Antibody edits against a DUF7683 domain-containing protein

The target is a DUF7683 domain-containing protein from Bacteroidota. Both the structures and the binding effects described here are computed by a structure prediction model; none has been measured in a laboratory.

Target sequence: MKRYTIENLLRVDKCILEFAKESEEFIREFRINEISLETLKTIFVSEPNDDELYLSYGINELQAETINKNLNTQIEFDFGKFEYYFQQYGEYKEIEKASL

Starting antibody, heavy-chain then light-chain variable domain: VH: QVQLQQSGPDVVRPGVSVKISCKGSGYTFTLVYIHWVKQSHAKSLEWIGVIDPLFLDTKYNQKFKGKAAITVDKSSSTAYLELARLTSEDSAIYYCASKFKAATYAYWGQGTSVTVSS VL: DIVLTQSPATLSVTPGDSVSLSCRASQTIGNNLHWYQQKSHESPRLLIKYASKLMSGIPSRFSGSGSGTDFTLSINSVETEDFGMYFCQQEDDLILTFGAGTKLELK

1. Problem: Residues are numbered sequentially along each chain. Heavy-chain P53 sits in CDR-H2, and the starting design is the first incumbent. Does the edit P53→D help or hurt?
Solution: The predicted effect is positive, and the mutant becomes the incumbent. P53 makes a backbone hydrogen bond to target Y92, while D53 makes only slight contact with that residue. The new side chain therefore does not explain the gain by itself. Its neighbors do shift: heavy-chain F55 now packs against target I6, heavy-chain L56 against target Y92, and light-chain S56 hydrogen-bonds to the backbone of target E22. Light-chain K49 gives up its packing on target E24. These new neighboring contacts may be what helps.

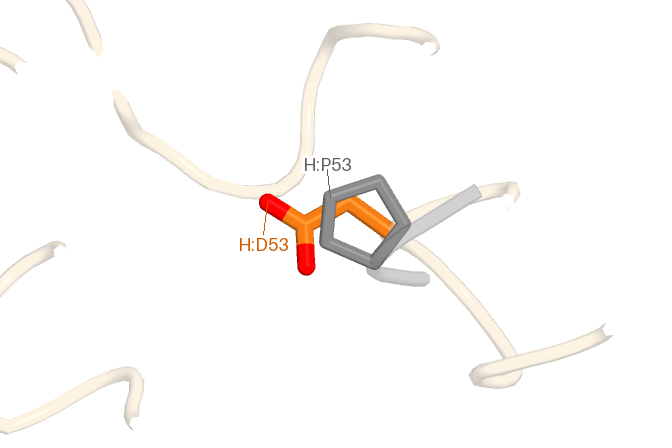
Heavy-chain P53→D, with the old side chain in gray and the new one in orange; target residues would be blue, but none is close enough to be drawn. Each close-up shows one of several predicted models, with close polar atoms joined by dashes; some don't hold up in repeat predictions, and the text doesn't count them.

2. Problem: Three heavy-chain edits arrive together: T30→S in CDR-H1, F55→L in CDR-H2 and A103→M in CDR-H3. Is the combined mutant better than the incumbent?
Solution: Predicted affinity increases, and all three edits are carried forward. T30 hydrogen-bonds through its side chain to the backbone of target G90; S30 only grazes target Y89 and G90. L55 loses F55's packing on target I6 and L9 but keeps Y54, and its backbone bonds to target Y92. A103 has no steady contact, whereas M103 packs against target F19, E24 and Y85. The backbones of heavy-chain T104 and Y105 also gain hydrogen bonds to target E24. The longer, apolar methionine plausibly contributes, but the three edits are never separated, so none can claim the gain.

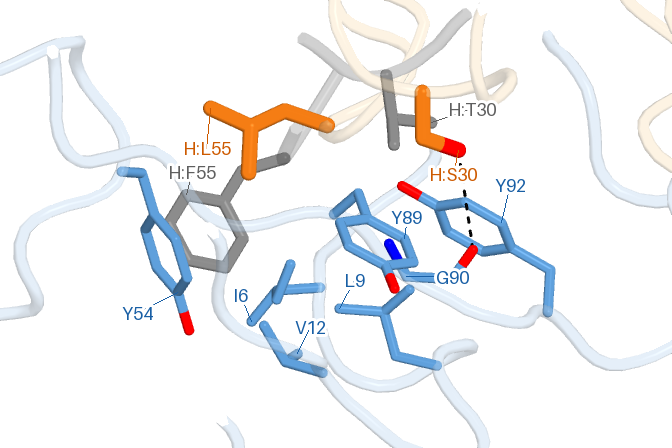
Heavy-chain T30→S and F55→L, with target residues I6, L9, V12, Y54, Y89, G90 and Y92.

3. Problem: Heavy-chain L31 lies in CDR-H1. What happens when the edit L31→K puts a charged side chain there?
Solution: A large predicted loss follows, and the incumbent stays. L31 packs against target L17, Q87 and Y89, and its backbone hydrogen-bonds to Q87. With K31, the model can no longer place the antibody on the target with any confidence, so no new contacts can be read. A likely reason is that a positive charge is a poor substitute for an apolar side chain beside L17 and Y89.

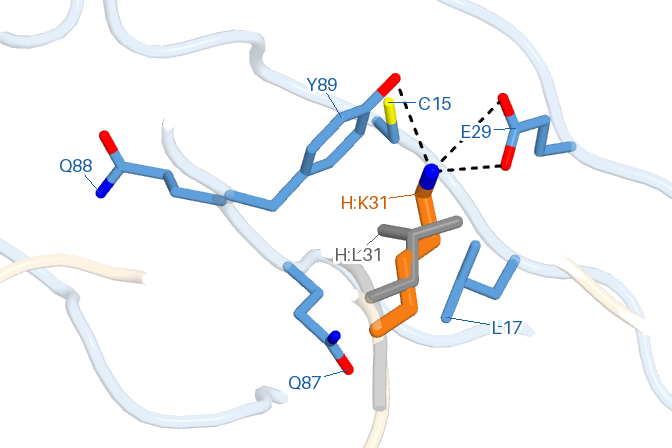
Heavy-chain L31→K, with target residues C15, L17, E29, Q87, Q88 and Y89.

4. Problem: The next mutant combines Y27→N and S30→T in heavy-chain CDR-H1 with D57→N in CDR-H2. Does it beat the incumbent?
Solution: It does not; the predicted effect is strongly negative, and all three edits are dropped. Y27 packs against target F26, S30 makes slight contact with target Y89 and G90, and D57 has no steady contact. The mutant yields no trustworthy placement on the target. Replacing aromatic Y27 with a small polar residue could remove useful packing on F26, but the edits come as a set and the blame cannot be divided.

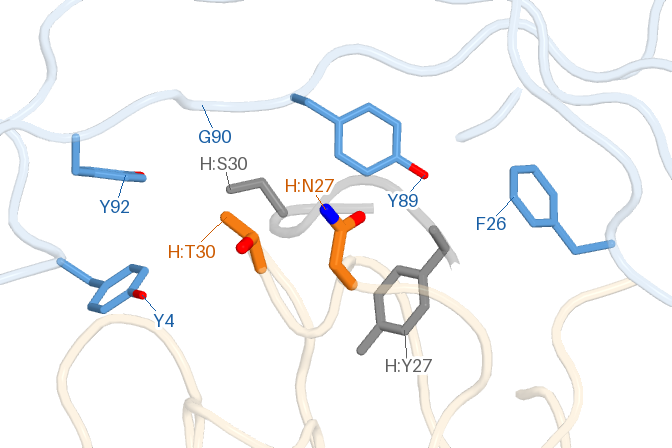
Heavy-chain Y27→N and S30→T, with target residues Y4, F26, Y89, G90 and Y92.

5. Problem: Heavy-chain L54 is in CDR-H2. Does the edit L54→F, which swaps one apolar side chain for a larger aromatic one, change the prediction?
Solution: Yes, with a predicted gain, and F54 joins the incumbent. L54 packs against target Y54 and Y89. F54 keeps both and adds V12, Q88 and G90, while the backbone hydrogen bond to target Y92 persists. Heavy-chain K74 also comes to pack against Y92. The broader apolar contact may help, though the model does not show that it is the cause.

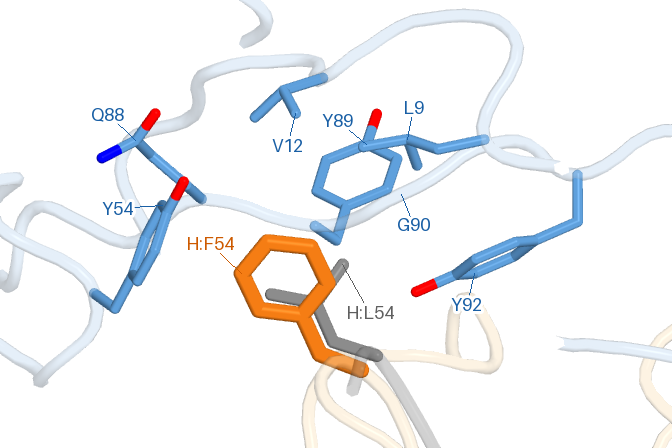
Heavy-chain L54→F, with target residues L9, V12, Y54, Q88, Y89, G90 and Y92.

6. Problem: Heavy-chain A102 belongs to CDR-H3. How much does it matter if the edit A102→G removes its single methyl group?
Solution: A great deal: the mutant is expected to reduce affinity sharply, and A102 is kept. A102 packs against target Y85, and G102 hardly reaches it. That is a small change in contact for so large a loss. Glycine also makes a chain more flexible, so a less settled loop may be part of the reason.

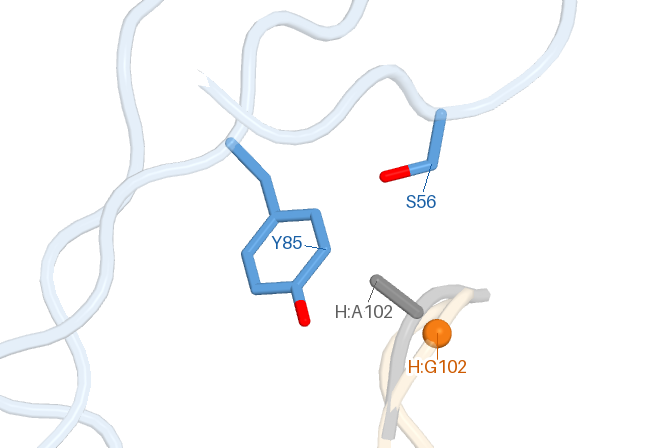
Heavy-chain A102→G, with target residues S56 and Y85.

7. Problem: Back at heavy-chain position 31 in CDR-H1, the edit is now L31→S, small and uncharged. How does this mutant fare?
Solution: There is again a large predicted loss, and L31 remains. In the incumbent, L31 packs against target L17 and Y89 and makes its backbone hydrogen bond to Q87. With S31, the model finds no placement it can trust. Since lysine and serine both fail here, the shared fault is probably the loss of an apolar side chain, not charge alone.

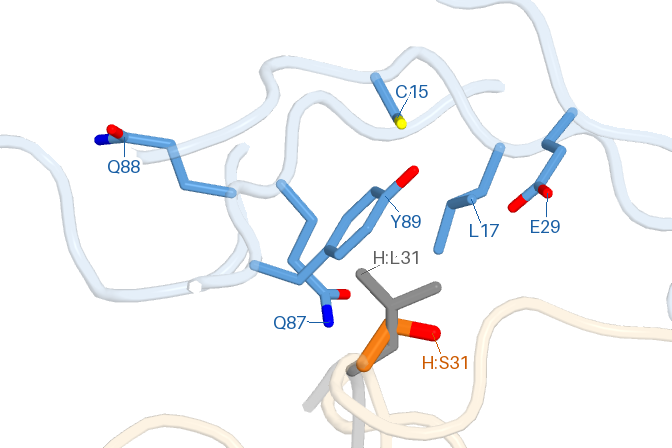
Heavy-chain L31→S, with target residues C15, L17, E29, Q87, Q88 and Y89.

8. Problem: Heavy-chain F29 is another CDR-H1 residue. Can the edit F29→D be tolerated?
Solution: Apparently not, as predicted affinity decreases greatly and the edit is rejected. Yet the contacts hardly explain it: F29 and D29 both make only slight contact with target Y89. Perhaps F29 supports the shape of its own loop, a role for which a charged side chain would be poorly suited.

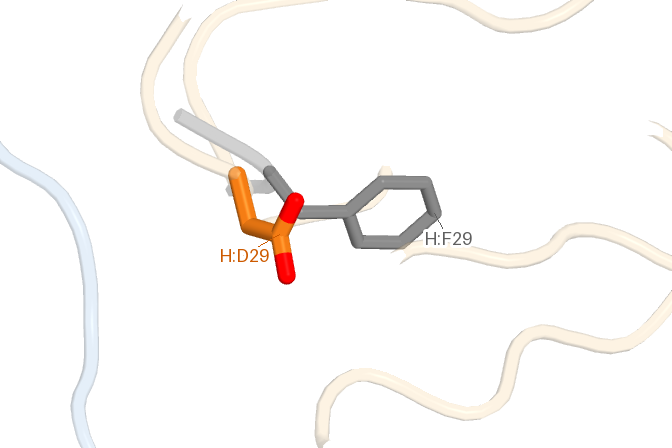
Heavy-chain F29→D; no target residue is close enough to be drawn.

9. Problem: Heavy-chain S30 in CDR-H1 is changed by the edit S30→A, which removes only a hydroxyl group. Is the effect small too?
Solution: No, the predicted effect is strongly negative, and S30 stays. S30 packs against target Y89 and hydrogen-bonds through its side chain to the backbone of target G90. A30 keeps the packing but, having no hydroxyl, cannot make that bond. Its loss is the likeliest reason visible in the contacts.

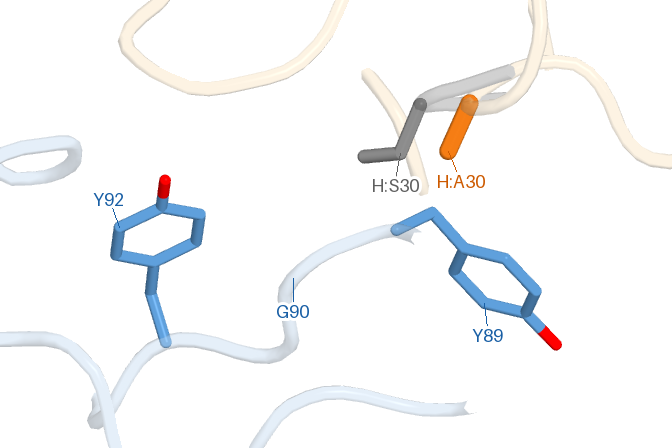
Heavy-chain S30→A, with target residues Y89, G90 and Y92.

10. Problem: Heavy-chain Y105 is in CDR-H3. Does the edit Y105→K, aromatic to positively charged, improve on the incumbent?
Solution: This mutant is expected to enhance affinity, and it takes over as the incumbent. Y105 packs against target E24 and bonds to it through its backbone. K105 retains both contacts and adds a salt bridge with target E25. Opposite charges attract, so lysine probably suits this acidic stretch better than tyrosine.

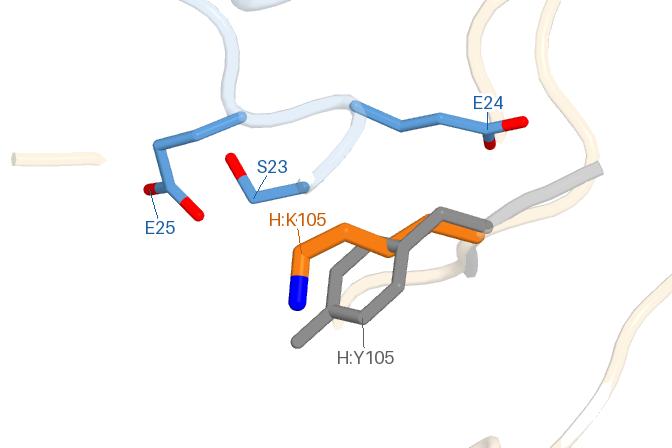
Heavy-chain Y105→K, with target residues S23, E24 and E25.

11. Problem: Heavy-chain F100 sits in CDR-H3. Does a bigger aromatic side chain, from the edit F100→W, do better?
Solution: A predicted loss results, so F100 is retained. F100 and W100 both pack against target L17, F19 and F26. Elsewhere, heavy-chain S30 loses its packing on target Y89, and heavy-chain Y107 loses its packing on target E25. The bulkier tryptophan may disturb these neighbors.

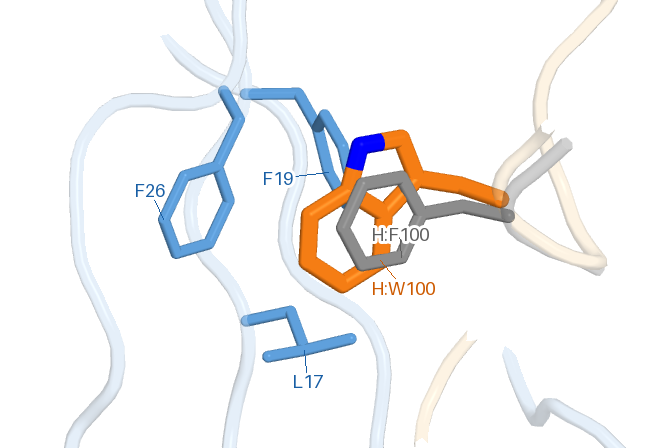
Heavy-chain F100→W, with target residues L17, F19 and F26.

12. Problem: At the same CDR-H3 position, the edit F100→Y keeps the ring and adds a hydroxyl group. Is that an improvement?
Solution: It is not; predicted affinity decreases, and the incumbent is unchanged. Y100 packs against the same target residues as F100, namely L17, F19 and F26, so the contacts do not account for the result. A polar hydroxyl among apolar neighbors is one possible reason.

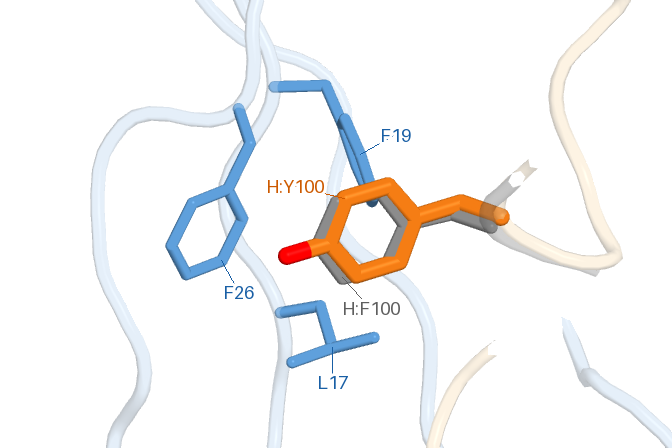
Heavy-chain F100→Y, with target residues L17, F19 and F26.

13. Problem: Heavy-chain K105 in CDR-H3 undergoes the edit K105→R, which keeps the positive charge. Does arginine gain anything?
Solution: Predicted affinity is about the same, so K105 stays. R105 preserves the backbone hydrogen bond to target E24, the packing on E24 and the salt bridge with target E25. It adds packing on E25 and a side-chain hydrogen bond to the backbone of target S23. Those extras bring no clear benefit, perhaps because lysine already supplies the useful charge.

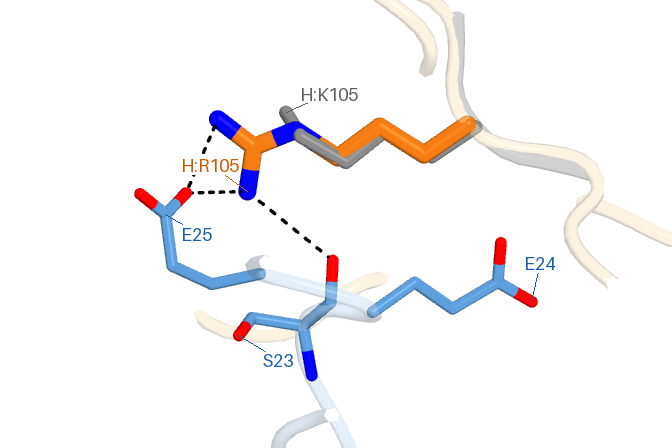
Heavy-chain K105→R, with target residues S23, E24 and E25.

14. Problem: Heavy-chain L56 is in CDR-H2. Does the larger ring brought by the edit L56→F help?
Solution: No real change is predicted, and L56 is kept. L56 makes slight contact with target Y4, T5 and Y92, while F56 packs properly against all three. The extra contact earns nothing in the prediction, and the model does not show why.

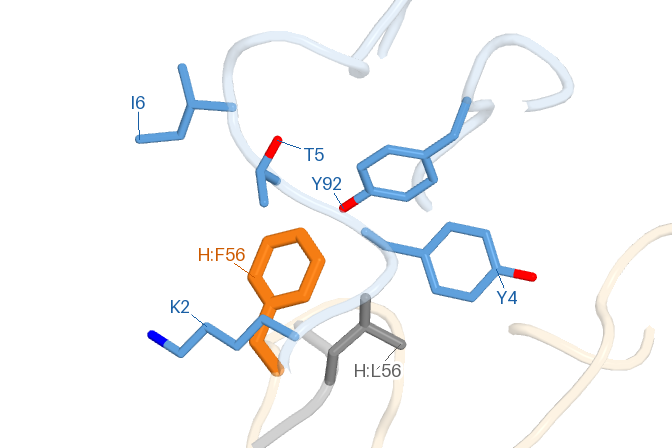
Heavy-chain L56→F, with target residues K2, Y4, T5, I6 and Y92.

15. Problem: Heavy-chain F54 in CDR-H2 is replaced through the edit F54→P. What does giving up the aromatic ring cost?
Solution: Surprisingly little: predicted affinity is roughly level, and the incumbent keeps F54. F54 packs against target V12, Y54, Q88, Y89 and G90, and P54 loses all of that packing. The backbone hydrogen bond to target Y92 survives, which may help the mutant hold level. Broad packing here thus looks less decisive than the contacts suggest.

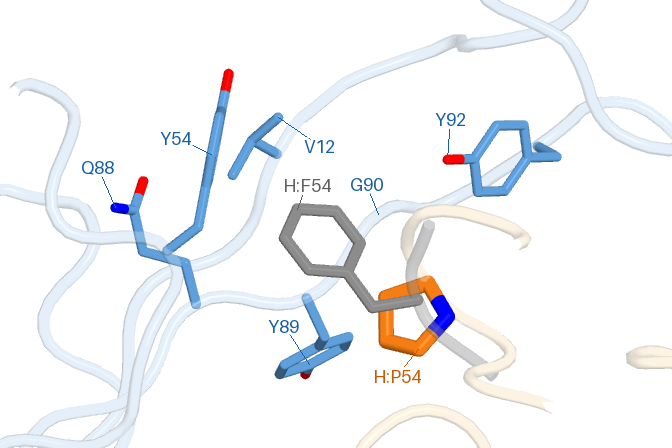
Heavy-chain F54→P, with target residues V12, Y54, Q88, Y89, G90 and Y92.

16. Problem: Heavy-chain Y107, in CDR-H3, loses its whole side chain in the edit Y107→G. Does the interface cope?
Solution: The predicted effect is negative, and Y107 remains. Y107 packs against target E25, hydrogen-bonds to it, and bonds through its side chain to the backbone of target F26. G107 has no steady contact, and heavy-chain K105 also loses its salt bridge with E25. Losing a side chain that offers both packing and polar contacts is a plausible reason.

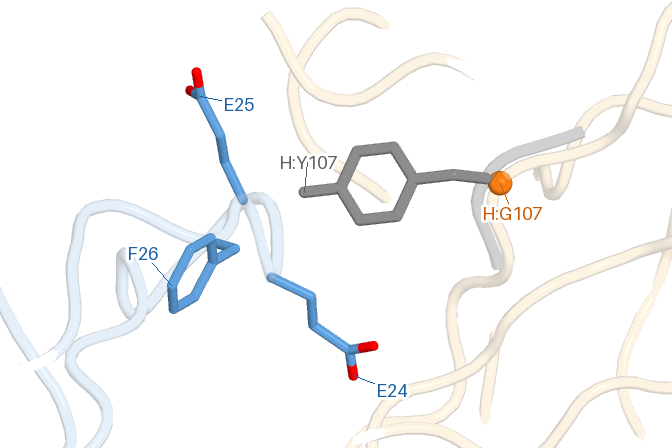
Heavy-chain Y107→G, with target residues E24, E25 and F26.

The best design overall is therefore the mutant from problem 10. It carries heavy-chain T30→S, P53→D, L54→F, F55→L, A103→M and Y105→K, and its predicted gain over the starting design is large.

Best design, heavy-chain then light-chain variable domain: VH: QVQLQQSGPDVVRPGVSVKISCKGSGYTFSLVYIHWVKQSHAKSLEWIGVIDDFLLDTKYNQKFKGKAAITVDKSSSTAYLELARLTSEDSAIYYCASKFKAMTKAYWGQGTSVTVSS VL: DIVLTQSPATLSVTPGDSVSLSCRASQTIGNNLHWYQQKSHESPRLLIKYASKLMSGIPSRFSGSGSGTDFTLSINSVETEDFGMYFCQQEDDLILTFGAGTKLELK

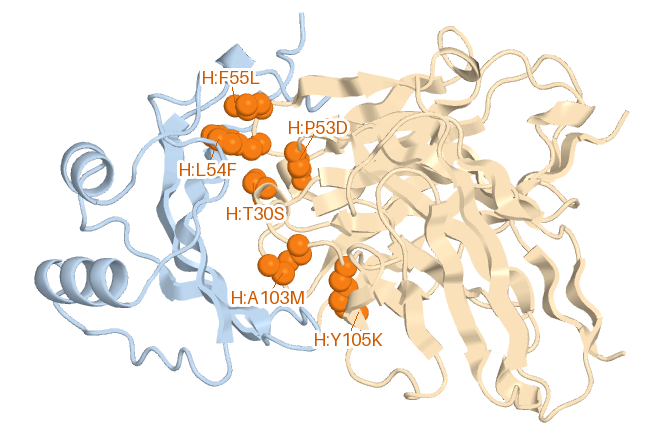
The whole final complex, with the target in pale blue, the antibody in pale orange and the side chains that differ from the start as orange spheres.

What this target wants from a binder

The predictions favor a heavy-chain-led interface with an apolar center. Position 31 calls for leucine beside target L17 and Y89; lysine and serine both fail badly. Position 100 favors plain phenylalanine against target L17, F19 and F26, since tryptophan and tyrosine both do worse. Position 102 needs alanine rather than glycine, and position 29 should not become aspartate, even though it hardly touches the target.

Around this center, polar groups count where they have a partner. Serine at position 30 beats alanine, probably through its hydroxyl, although the bond to target G90 does not appear in every favored model. Position 105 wants a positive charge near target E25, with lysine and arginine about equal, and Y107 is worth keeping beside it.

CDR-H2 is more forgiving. At position 54, phenylalanine improves on leucine, yet proline matches it. A larger ring at position 56 adds contact without benefit, and aspartate at position 53 helps for reasons that remain unclear. The shares of S30, L55 and M103 in their joint gain are unknown, as is the blame due to N27, T30 and N57 in their joint loss. Light-chain K49, M55 and S56 meet the acidic stretch around target E24, but no edit tests them.